Scientist: The surface this binder covers, on a Bacillaceae 3-oxoacyl-[acyl-carrier protein] reductase, is a strand flanked by largely hydrophobic helix faces, with a charged patch to one side.

The target sequence is: MVDHTEEEWEQMIKGNLDAVFHLLKLTVPAMRSQQFGRIVNYGFQSANTAAGWINRAAFSAAKVGLVSLTKSIAYEEAEHGITANMVCPGDIIGEMKEATILESRKKHDPYTPIGRSGTGEDIARMVLFFCENKSDMITGTVVDVNGGLDVIHQQRK

The binder, a helical minibinder of 94 residues, starts as: MSDFELNVMAALATMLHQMVSAIMESDDDDDDEEEIRSIAKMILRILEEAGIDPEPFIDYMKEVLKKFSDPEFIQMARRVLAEIRKIAEERKRR

Structure prediction before any mutation:
């Protein structure tokens, strides 16, 4: 972390935390006027447990801060029919961002417990679910969409 | 445009923003074009699942970008939007 420039640090905070704040300032007033809104933010695997990331400390710090911001907005804006949630994808590699779940099932992924890579379809289904009118009971939630990564307590050897 | 479609577009604006920021974190310029295309494909996937035409989303994002001040971010975001349009047009020609 200390070997990063101040500019690198600022870039990550501005891009991953400040900009979401500014986007919400542009969008929330209209949602309040309509008494309806669906905010979906994006984290990373284990952001909800404040995980660090080797060589990406500024990024992970910004995303953990965004977890807190998501929960604050969820509570504060609920009276206006607004929900706020976060989707945390696992590893989605290259061509898998466009792939279907059926296509992903054709390739083995030994790093994911369910045996396949996450896809854009996996993320899309969660985003669209949060955006539905009937999803109003789900707010302040951080959901991992990663096929079982990091759900197990690691024992020392 | 329905409330559902507007919410999906706002969620996609957040996704585009966060994915572009991840590209800019990397100093490896060699893969920018591939990553831009990958982001564009993921956004199009969500737009297709939601039944939203890409052009309204592109217009929406251009208005959002007017409120940003980081020229490098704005330029990269516009490259993603151009790629979205390019891929959507390619699919129409089929």
């Amino acid at each position: 972390m200390v070997d990063h420039t101040e500019e690198e640090w600022e870039q990550m905070i501005k891009g991953n935390l400040d900009a979401v704040f500014h986007l919400l300032k542009l969008t929330v007033p209209a949602m309040r006027s309509q008494q309806f809104g669906r905010i979906v933010n994006y984290g990373f695997q284990s952001a909800n447990t404040a995980a660090g990331w080797i060589n990406r400390a500024a990024f992970s710090a910004a995303k953990v801060g965004l977890v807190s911001l998501t929960k604050s907005i969820a509570y504060e804006e609920a009276e206006h029919g607004i929900t706020a949630n976060m989707v945390c994808p696992g590893d989605i590699i290259g061509e898998m961002k466009e792939a279907t779940i059926l296509e992903s099932r054709k390739k083995h992924d030994p790093y994911t417990p369910i045996g396949r890579s996450g896809t854009g379809e996996d993320i899309a289904r969660m985003v669209l679910f949060f955006c539905e009118n009937k999803s109003d009971m789900i707010t302040g939630t951080v959901v991992d969409v990663n096929g079982g990564l990091d759900v197990i307590h690691q024992q020392r050897k | 445009m329905s409330d559902f479609e507007l919410n999906v577009m706002a969620a996609l604006a957040t996704m585009l923003h966060q994915m572009v920021s991840a590209i800019m974190e990397s100093d490896d310029d060699d893969d920018d074009e591939e990553e831009i295309r990958s982001i564009a494909k993921m956004i199009l996937r969500i737009l297709e699942e939601a039944g939203i035409d890409p052009e309204p989303f592109i217009d929406y994002m251009k208005e959002v970008l007017k409120k940003f001040s980081d020229p490098e971010f704005i330029q990269m975001a516009r490259r993603v939007l151009a790629e979205i349009r390019k891929i959507a047009e390619e699919r129409k020609r089929r």

Colleague: Its first helix lies along that strand, and its second reaches the charged patch. All structures and binding outcomes here are computed rather than measured.

Scientist: The starting sequence is our working design, against which a variant is compared. What does p.Leu6His do? Binder Leu6, in the first helix, only grazes target Gln34.

Colleague: Predicted binding is essentially unchanged, so leucine stays. Histidine finds no lasting contact, which suggests this position contributes little.

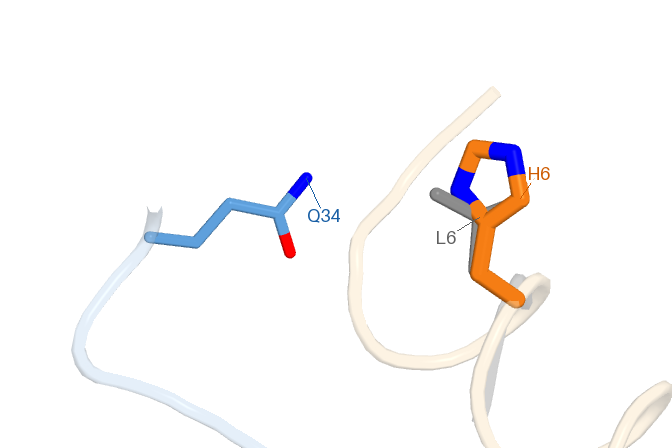
The replacement p.Leu6His beside target Gln34, with the old side chain gray, the new one orange and the target blue. These views use one predicted model apiece and draw its polar contacts as dashes; the text goes by what most predictions agree on, which may be fewer bonds.

Scientist: And p.Met15Val, further along that helix, where methionine rests against target Tyr42?

Colleague: Predicted affinity falls sharply. Valine still touches Tyr42, but its short, branched side chain probably cannot fill the same space, and it suits a helix less well.

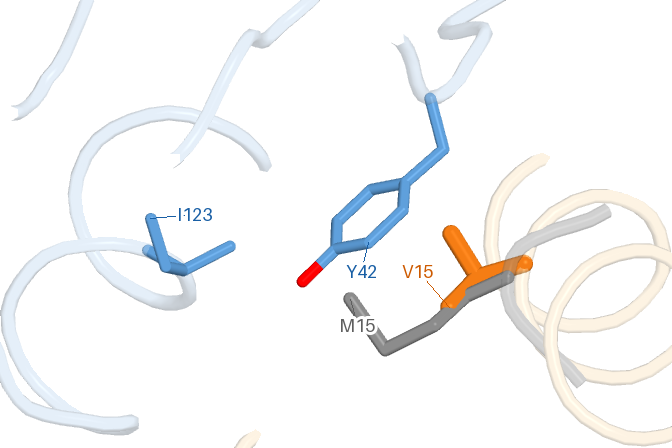
The replacement p.Met15Val with target Tyr42 and Ile123.

Scientist: Binder Phe4 covers target Leu128, Cys131 and Glu132. How does p.Phe4Lys fare?

Colleague: It is predicted to bind worse. Lysine holds no steady contact, and although binder Ile46 picks up target Leu128, that apparently cannot make up for the ring's broad nonpolar surface.

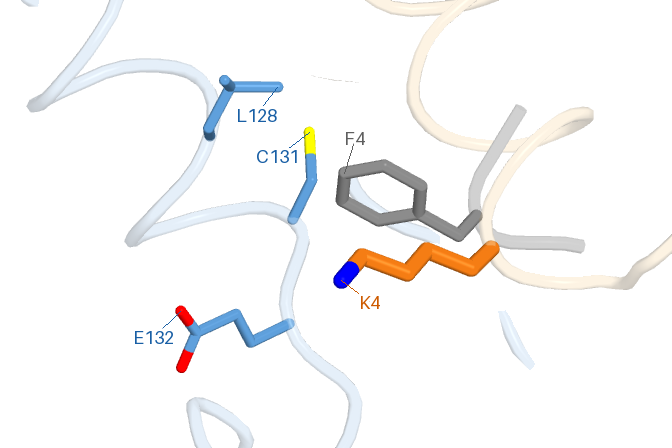
The replacement p.Phe4Lys with target Leu128, Cys131 and Glu132.

Scientist: In the third helix, binder Lys67 leans on target Leu26. What about p.Lys67Gln?

Colleague: Predicted affinity holds about level, and lysine stays. Glutamine meets Leu26 too, so the contact seems not to need a charge.

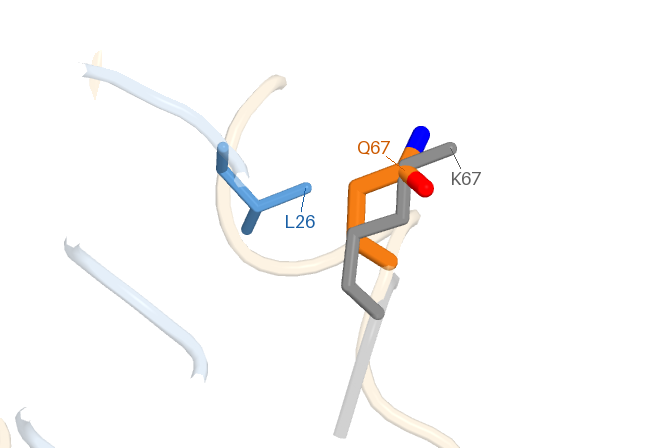
The replacement p.Lys67Gln beside target Leu26.

Scientist: Binder Ser21 sits against target Gly15 and hydrogen-bonds to its backbone. What follows from p.Ser21Asp?

Colleague: Predicted binding is reduced. Aspartate touches Gly15 without the hydrogen bond. Binder Ile46 takes over target Leu128 from binder Ala50, and binder Arg91 loses its salt bridge to target Glu98. An unpaired charge against the backbone may be the cost.

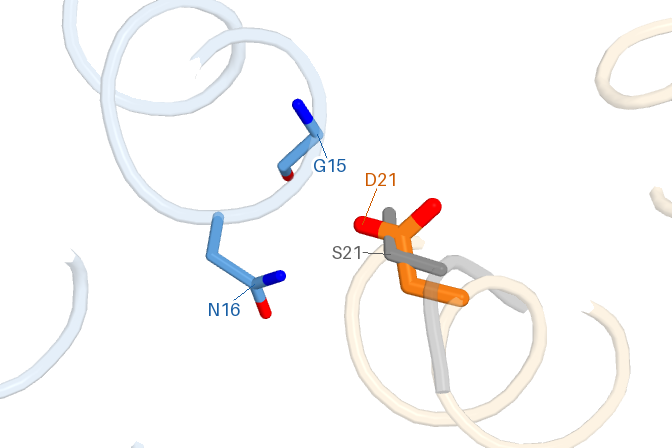
The replacement p.Ser21Asp with target Gly15 and Asn16.

Scientist: Consider p.Phe4Leu/p.Asn7Ser/p.Arg45Leu. Binder Phe4 covers the target's Leu128 patch. Binder Asn7 touches target Phe36, Gly37, Arg38 and Cys131, bonding to the Arg38 backbone, while Arg45, in the binder's second helix, meets target Gly120 and Glu121.

Colleague: This variant underperforms in silico. Binder Leu4 keeps only target Cys131, Ser7 keeps Arg38 and Cys131 without the bond, and Leu45 adds target Ala124. Thinner packing at position 4 would fit the lysine result, but the replacements cannot be separated.

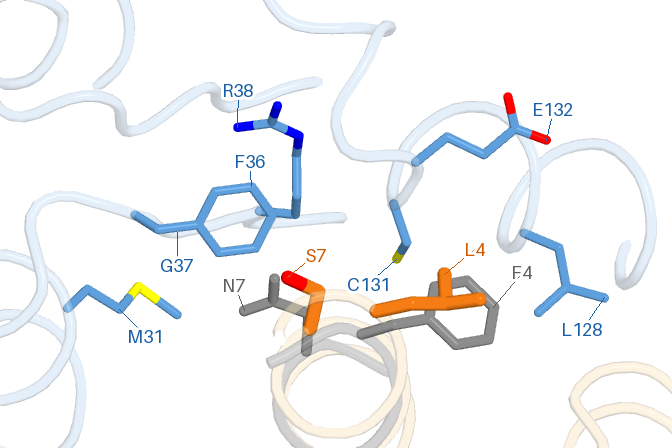
The replacements p.Phe4Leu/p.Asn7Ser with target Phe36, Arg38, Leu128 and Cys131.

Scientist: What about p.Asn7Gly alone, removing the side chain that bonds to target Arg38?

Colleague: It is predicted to bind better and becomes the working design. Glycine only brushes target Phe36, Arg38 and Cys131. Elsewhere, binder Thr14 gains target Asn41, binder Glu35 pairs with target Lys97, and binder Arg45 bonds to the target's Ala99 backbone, though the binder's Arg91 salt bridge goes. Perhaps having no side chain here lets the binder settle differently.

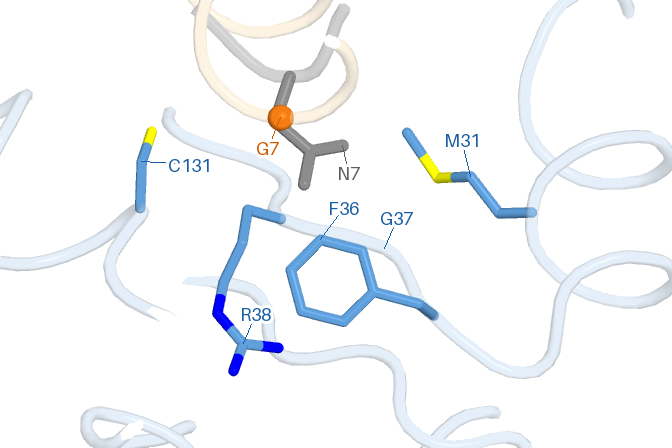
The replacement p.Asn7Gly with target Phe36, Arg38 and Cys131.

Scientist: With that glycine in place, how does p.Met15Val affect the contact with target Tyr42?

Colleague: Predicted affinity falls here too. Valine now has no stable contact, and binder Met19 meets Tyr42 instead. Both results suggest position 15 needs reach.

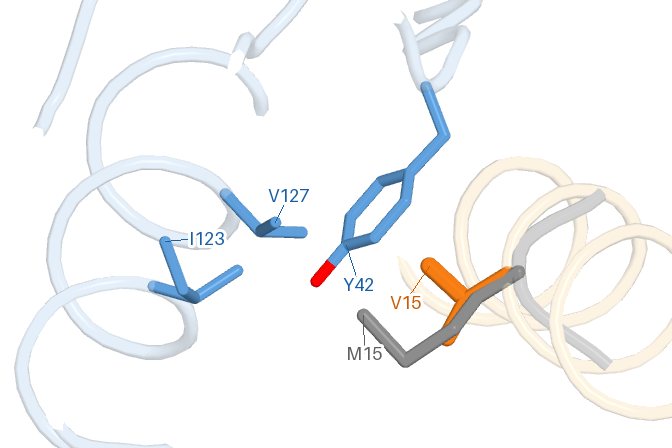
The replacement p.Met15Val with target Tyr42, Ile123 and Val127.

Scientist: Binder Met24, late in the first helix, skims target Gln11. What does p.Met24Ile do?

Colleague: The model finds little difference, so methionine stays. Isoleucine makes no persistent contact, and there was probably little to lose.

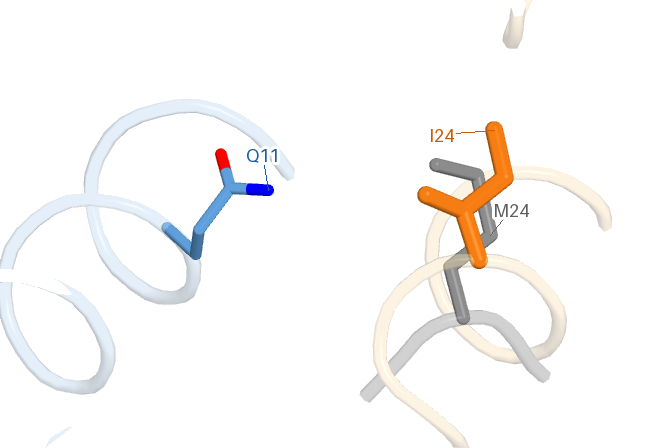
The replacement p.Met24Ile beside target Gln11.

Scientist: And p.Thr14Ile, where threonine lies against Asn41 and Tyr42 of the target strand?

Colleague: Predicted binding is about the same, and threonine is kept. Isoleucine reaches target Leu23, Ile39, Val40 and Tyr42, but binder Gln18 loses its hydrogen bond to target Lys63. The gain and loss may cancel.

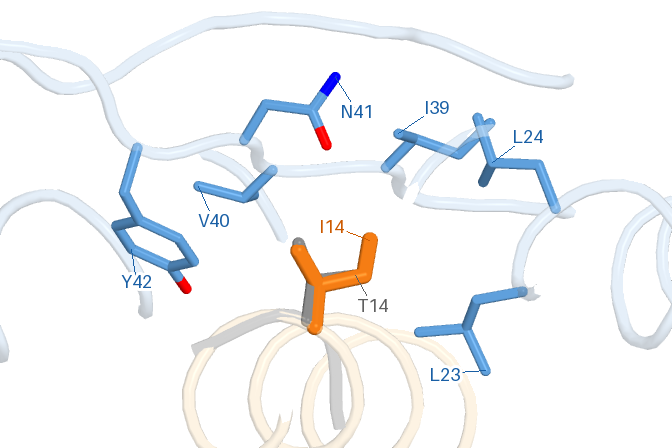
The replacement p.Thr14Ile with target Leu23, Ile39, Val40, Asn41 and Tyr42.

Scientist: Take p.Asp3Arg/p.Met15Val/p.Arg45Met. Binder Asp3 touches target Phe36, and Met15 touches target Tyr42. Binder Arg45 meets target Glu121 and bonds to the backbone of target Glu98 and Ala99.

Colleague: The combination is less likely to bind, by the model. Binder Arg3 keeps Phe36, Val15 loses its hold, and Met45 keeps Glu121 without the backbone bonds. The valine alone could explain the decline, so the other two are hard to judge.

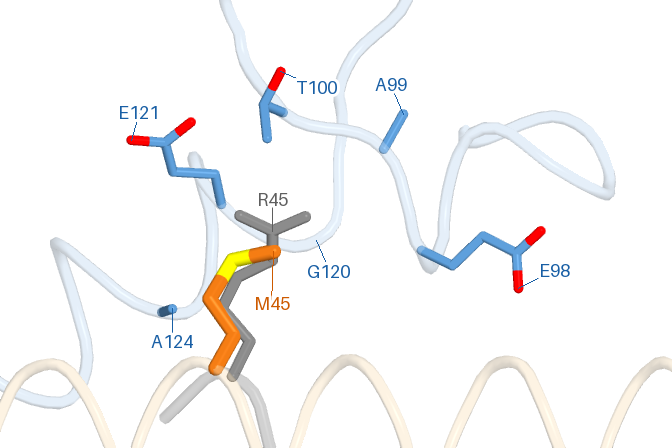
The replacement p.Arg45Met with target Glu98, Ala99 and Glu121.

Scientist: What about p.Ala11Leu/p.Met24Glu/p.Glu35Asn? Binder Ala11 sits on target Val40, with a backbone hydrogen bond to target Tyr42. Binder Met24 skims target Gln11, and binder Glu35 pairs with target Lys97.

Colleague: It is predicted to bind far worse. The model cannot place the binder reliably, so there are no contacts to interpret. Leucine may crowd the strand, but that is a guess with three replacements together.

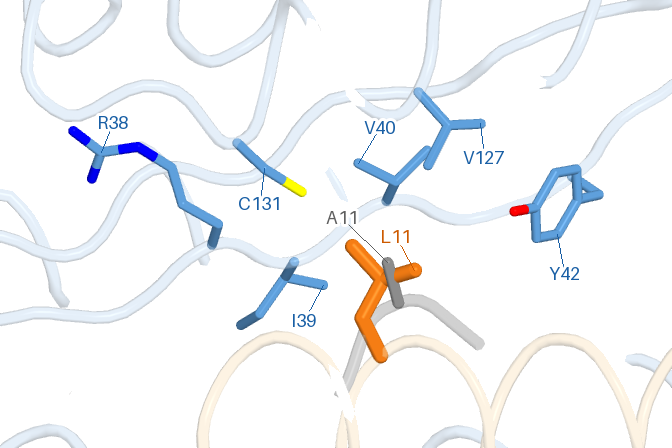
The replacement p.Ala11Leu with target Arg38, Val40, Tyr42 and Val127.

Scientist: And p.Val8Ser/p.Ala13Ser/p.Ser38Asp? Binder Val8 nestles against target Leu128 and Cys131. Binder Ala13 grazes target Leu23, and binder Ser38 grazes target Lys97 and Glu98.

Colleague: Predicted binding is reduced. Binder Ser8 hardly reaches its partners, Ser13 rests on Leu23, and Asp38 puts a negative charge near Glu98. The binder also loses its salt bridge to target Lys97 and its bond to target Ala99. Lost hydrophobic packing and repulsion are both plausible causes, neither isolated.

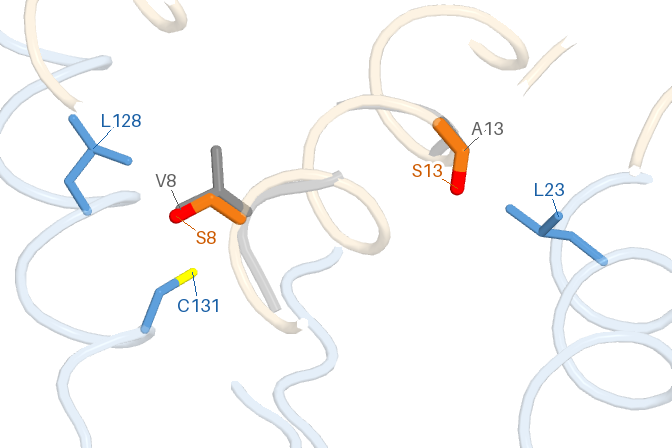
The replacements p.Val8Ser/p.Ala13Ser with target Leu23, Leu128 and Cys131.

Scientist: Back at the threonine beside target Asn41 and Tyr42, how does p.Thr14Trp fare?

Colleague: Predicted affinity drops steeply. Tryptophan touches target Val20, Leu23, Leu24, Ile39 and Asn41, while binder Asp27 comes near the like-charged target Glu8. Despite that broad contact, the double ring may be bulky enough to displace the helix.

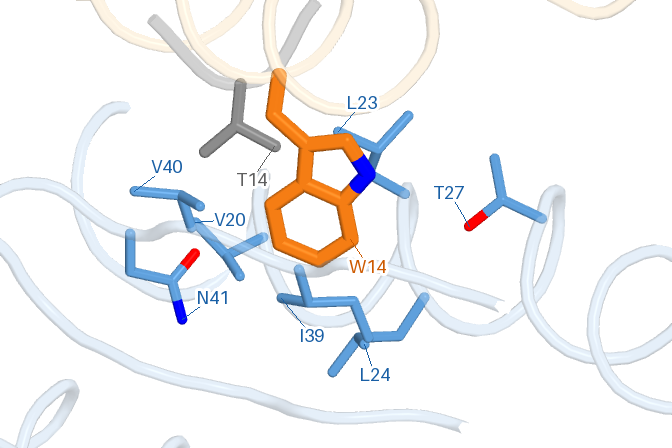
The replacement p.Thr14Trp with target Val20, Leu23, Leu24, Ile39 and Asn41.

Scientist: What does p.Asp3Arg do by itself, at the contact with target Phe36?

Colleague: It outperforms the working design in silico and is carried forward. Arginine still lies on Phe36, and binder Phe4 regains target Leu128, while the links to target Lys63 and Lys97 are lost. A long cationic side chain may suit an aromatic ring better than a carboxylate does, though the contacts alone do not settle it.

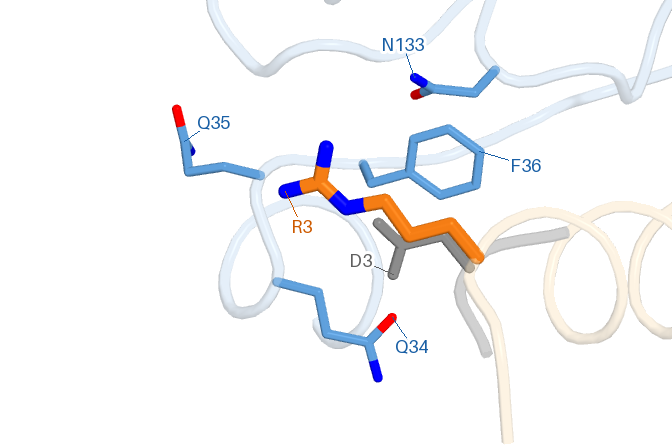
The replacement p.Asp3Arg with target Gln34, Gln35, Phe36 and Asn133.

Scientist: Consider p.Ala10Gln/p.Thr14Phe/p.Ser21Ile. Binder Ala10 just reaches target Met31 and Arg38, Thr14 lies on target Asn41 and Tyr42, and Ser21 bonds to the target's Gly15 backbone.

Colleague: Predicted affinity rises, and all three enter the working design. Binder Gln10 touches Met31 and hydrogen-bonds to target Gln34 and the Arg38 backbone. Binder Phe14 fits against target Leu23, Leu24 and Ile39, and Ile21 keeps Gly15 without the bond. Binder Ala11 switches its backbone bond from target Tyr42 to Arg38, and binder Gln18 bonds to target Asn41. Phenylalanine may fill a hollow that tryptophan overfills, but no single replacement can take the credit.

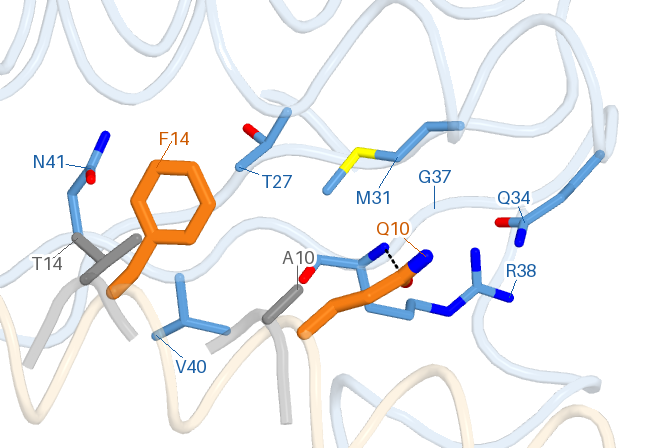
The replacements p.Ala10Gln/p.Thr14Phe with target Met31, Gln34, Arg38 and Asn41.

Scientist: Then what about p.Gln10Leu, given that glutamine's bonds to target Gln34 and Arg38?

Colleague: Predicted binding is practically unchanged, and glutamine stays. Leucine keeps target Met31 and loses both bonds, so they may add little, or nonpolar packing may compensate.

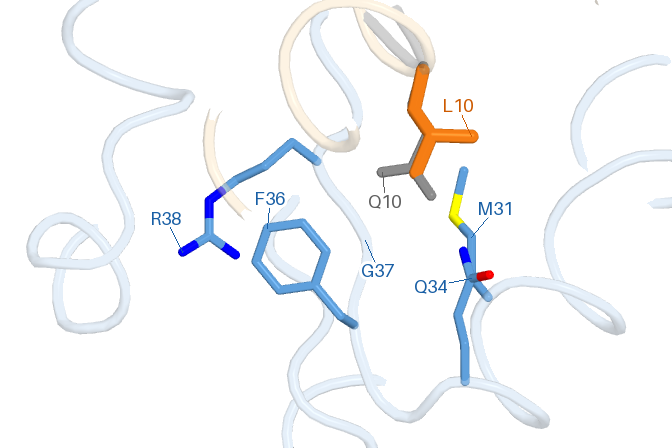
The replacement p.Gln10Leu with target Met31, Gln34 and Arg38.

Scientist: And p.Ala11Lys? The alanine sits on target Val40 and shares a backbone hydrogen bond with target Arg38.

Colleague: That variant is far less likely to bind, by the model. Lysine touches target Val40, Tyr42 and Val127 and bonds to the Val40 backbone, but the binder loses polar links to target Asn41, Asn16 and Lys97. A long, charged side chain in this tight, nonpolar spot probably disturbs the wider interface.

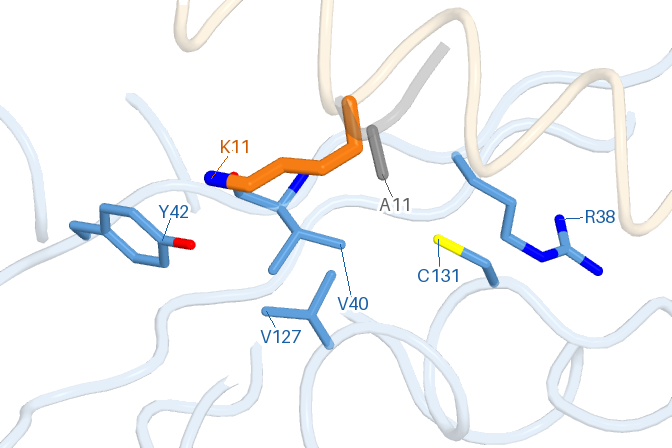
The replacement p.Ala11Lys with target Arg38, Val40, Tyr42 and Val127.

Scientist: Which design comes out best overall?

Colleague: The one carrying p.Asp3Arg/p.Asn7Gly/p.Ala10Gln/p.Thr14Phe/p.Ser21Ile. It is predicted to bind far better than the start, with a confidently modelled interface.

Its sequence is: MSRFELGVMQALAFMLHQMVIAIMESDDDDDDEEEIRSIAKMILRILEEAGIDPEPFIDYMKEVLKKFSDPEFIQMARRVLAEIRKIAEERKRR

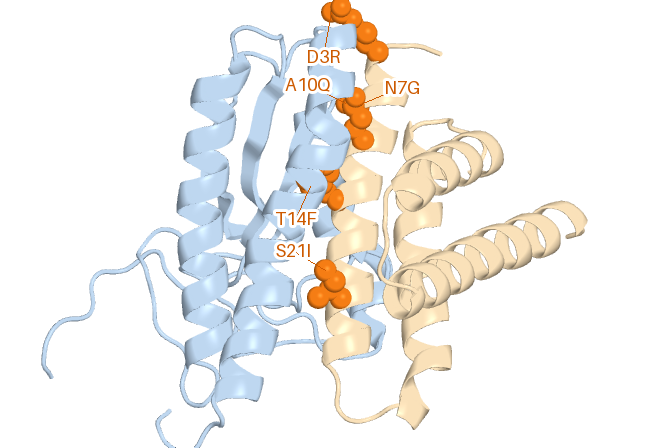
The final complex, with the target pale blue, the binder pale orange and side chains that differ from the start as orange spheres.

Scientist: So what does this target want from a binder?

Colleague: The predictions favor a first helix with small residues facing the strand, Gly7 and Ala11, surrounded by hydrophobic ones. Binder Phe4 and Val8 cover the patch around target Cys131, Met15 reaches target Tyr42, and Phe14 meets target Leu23, Leu24 and Ile39. Arginine is favored over aspartate at binder position 3, beside target Phe36. Binder Gln10, Phe14 and Ile21 are supported only as a group, and positions 6, 10, 24 and 67 tolerate the single replacements tried.

The predictions argue against lysine at binder positions 4 or 11, tryptophan at 14, valine at 15 and aspartate at 21. Less certainly, they favor keeping binder Arg45 and avoiding a new negative charge near target Glu98. Throughout, a side chain that fits the available space appears to matter more than one that touches many residues.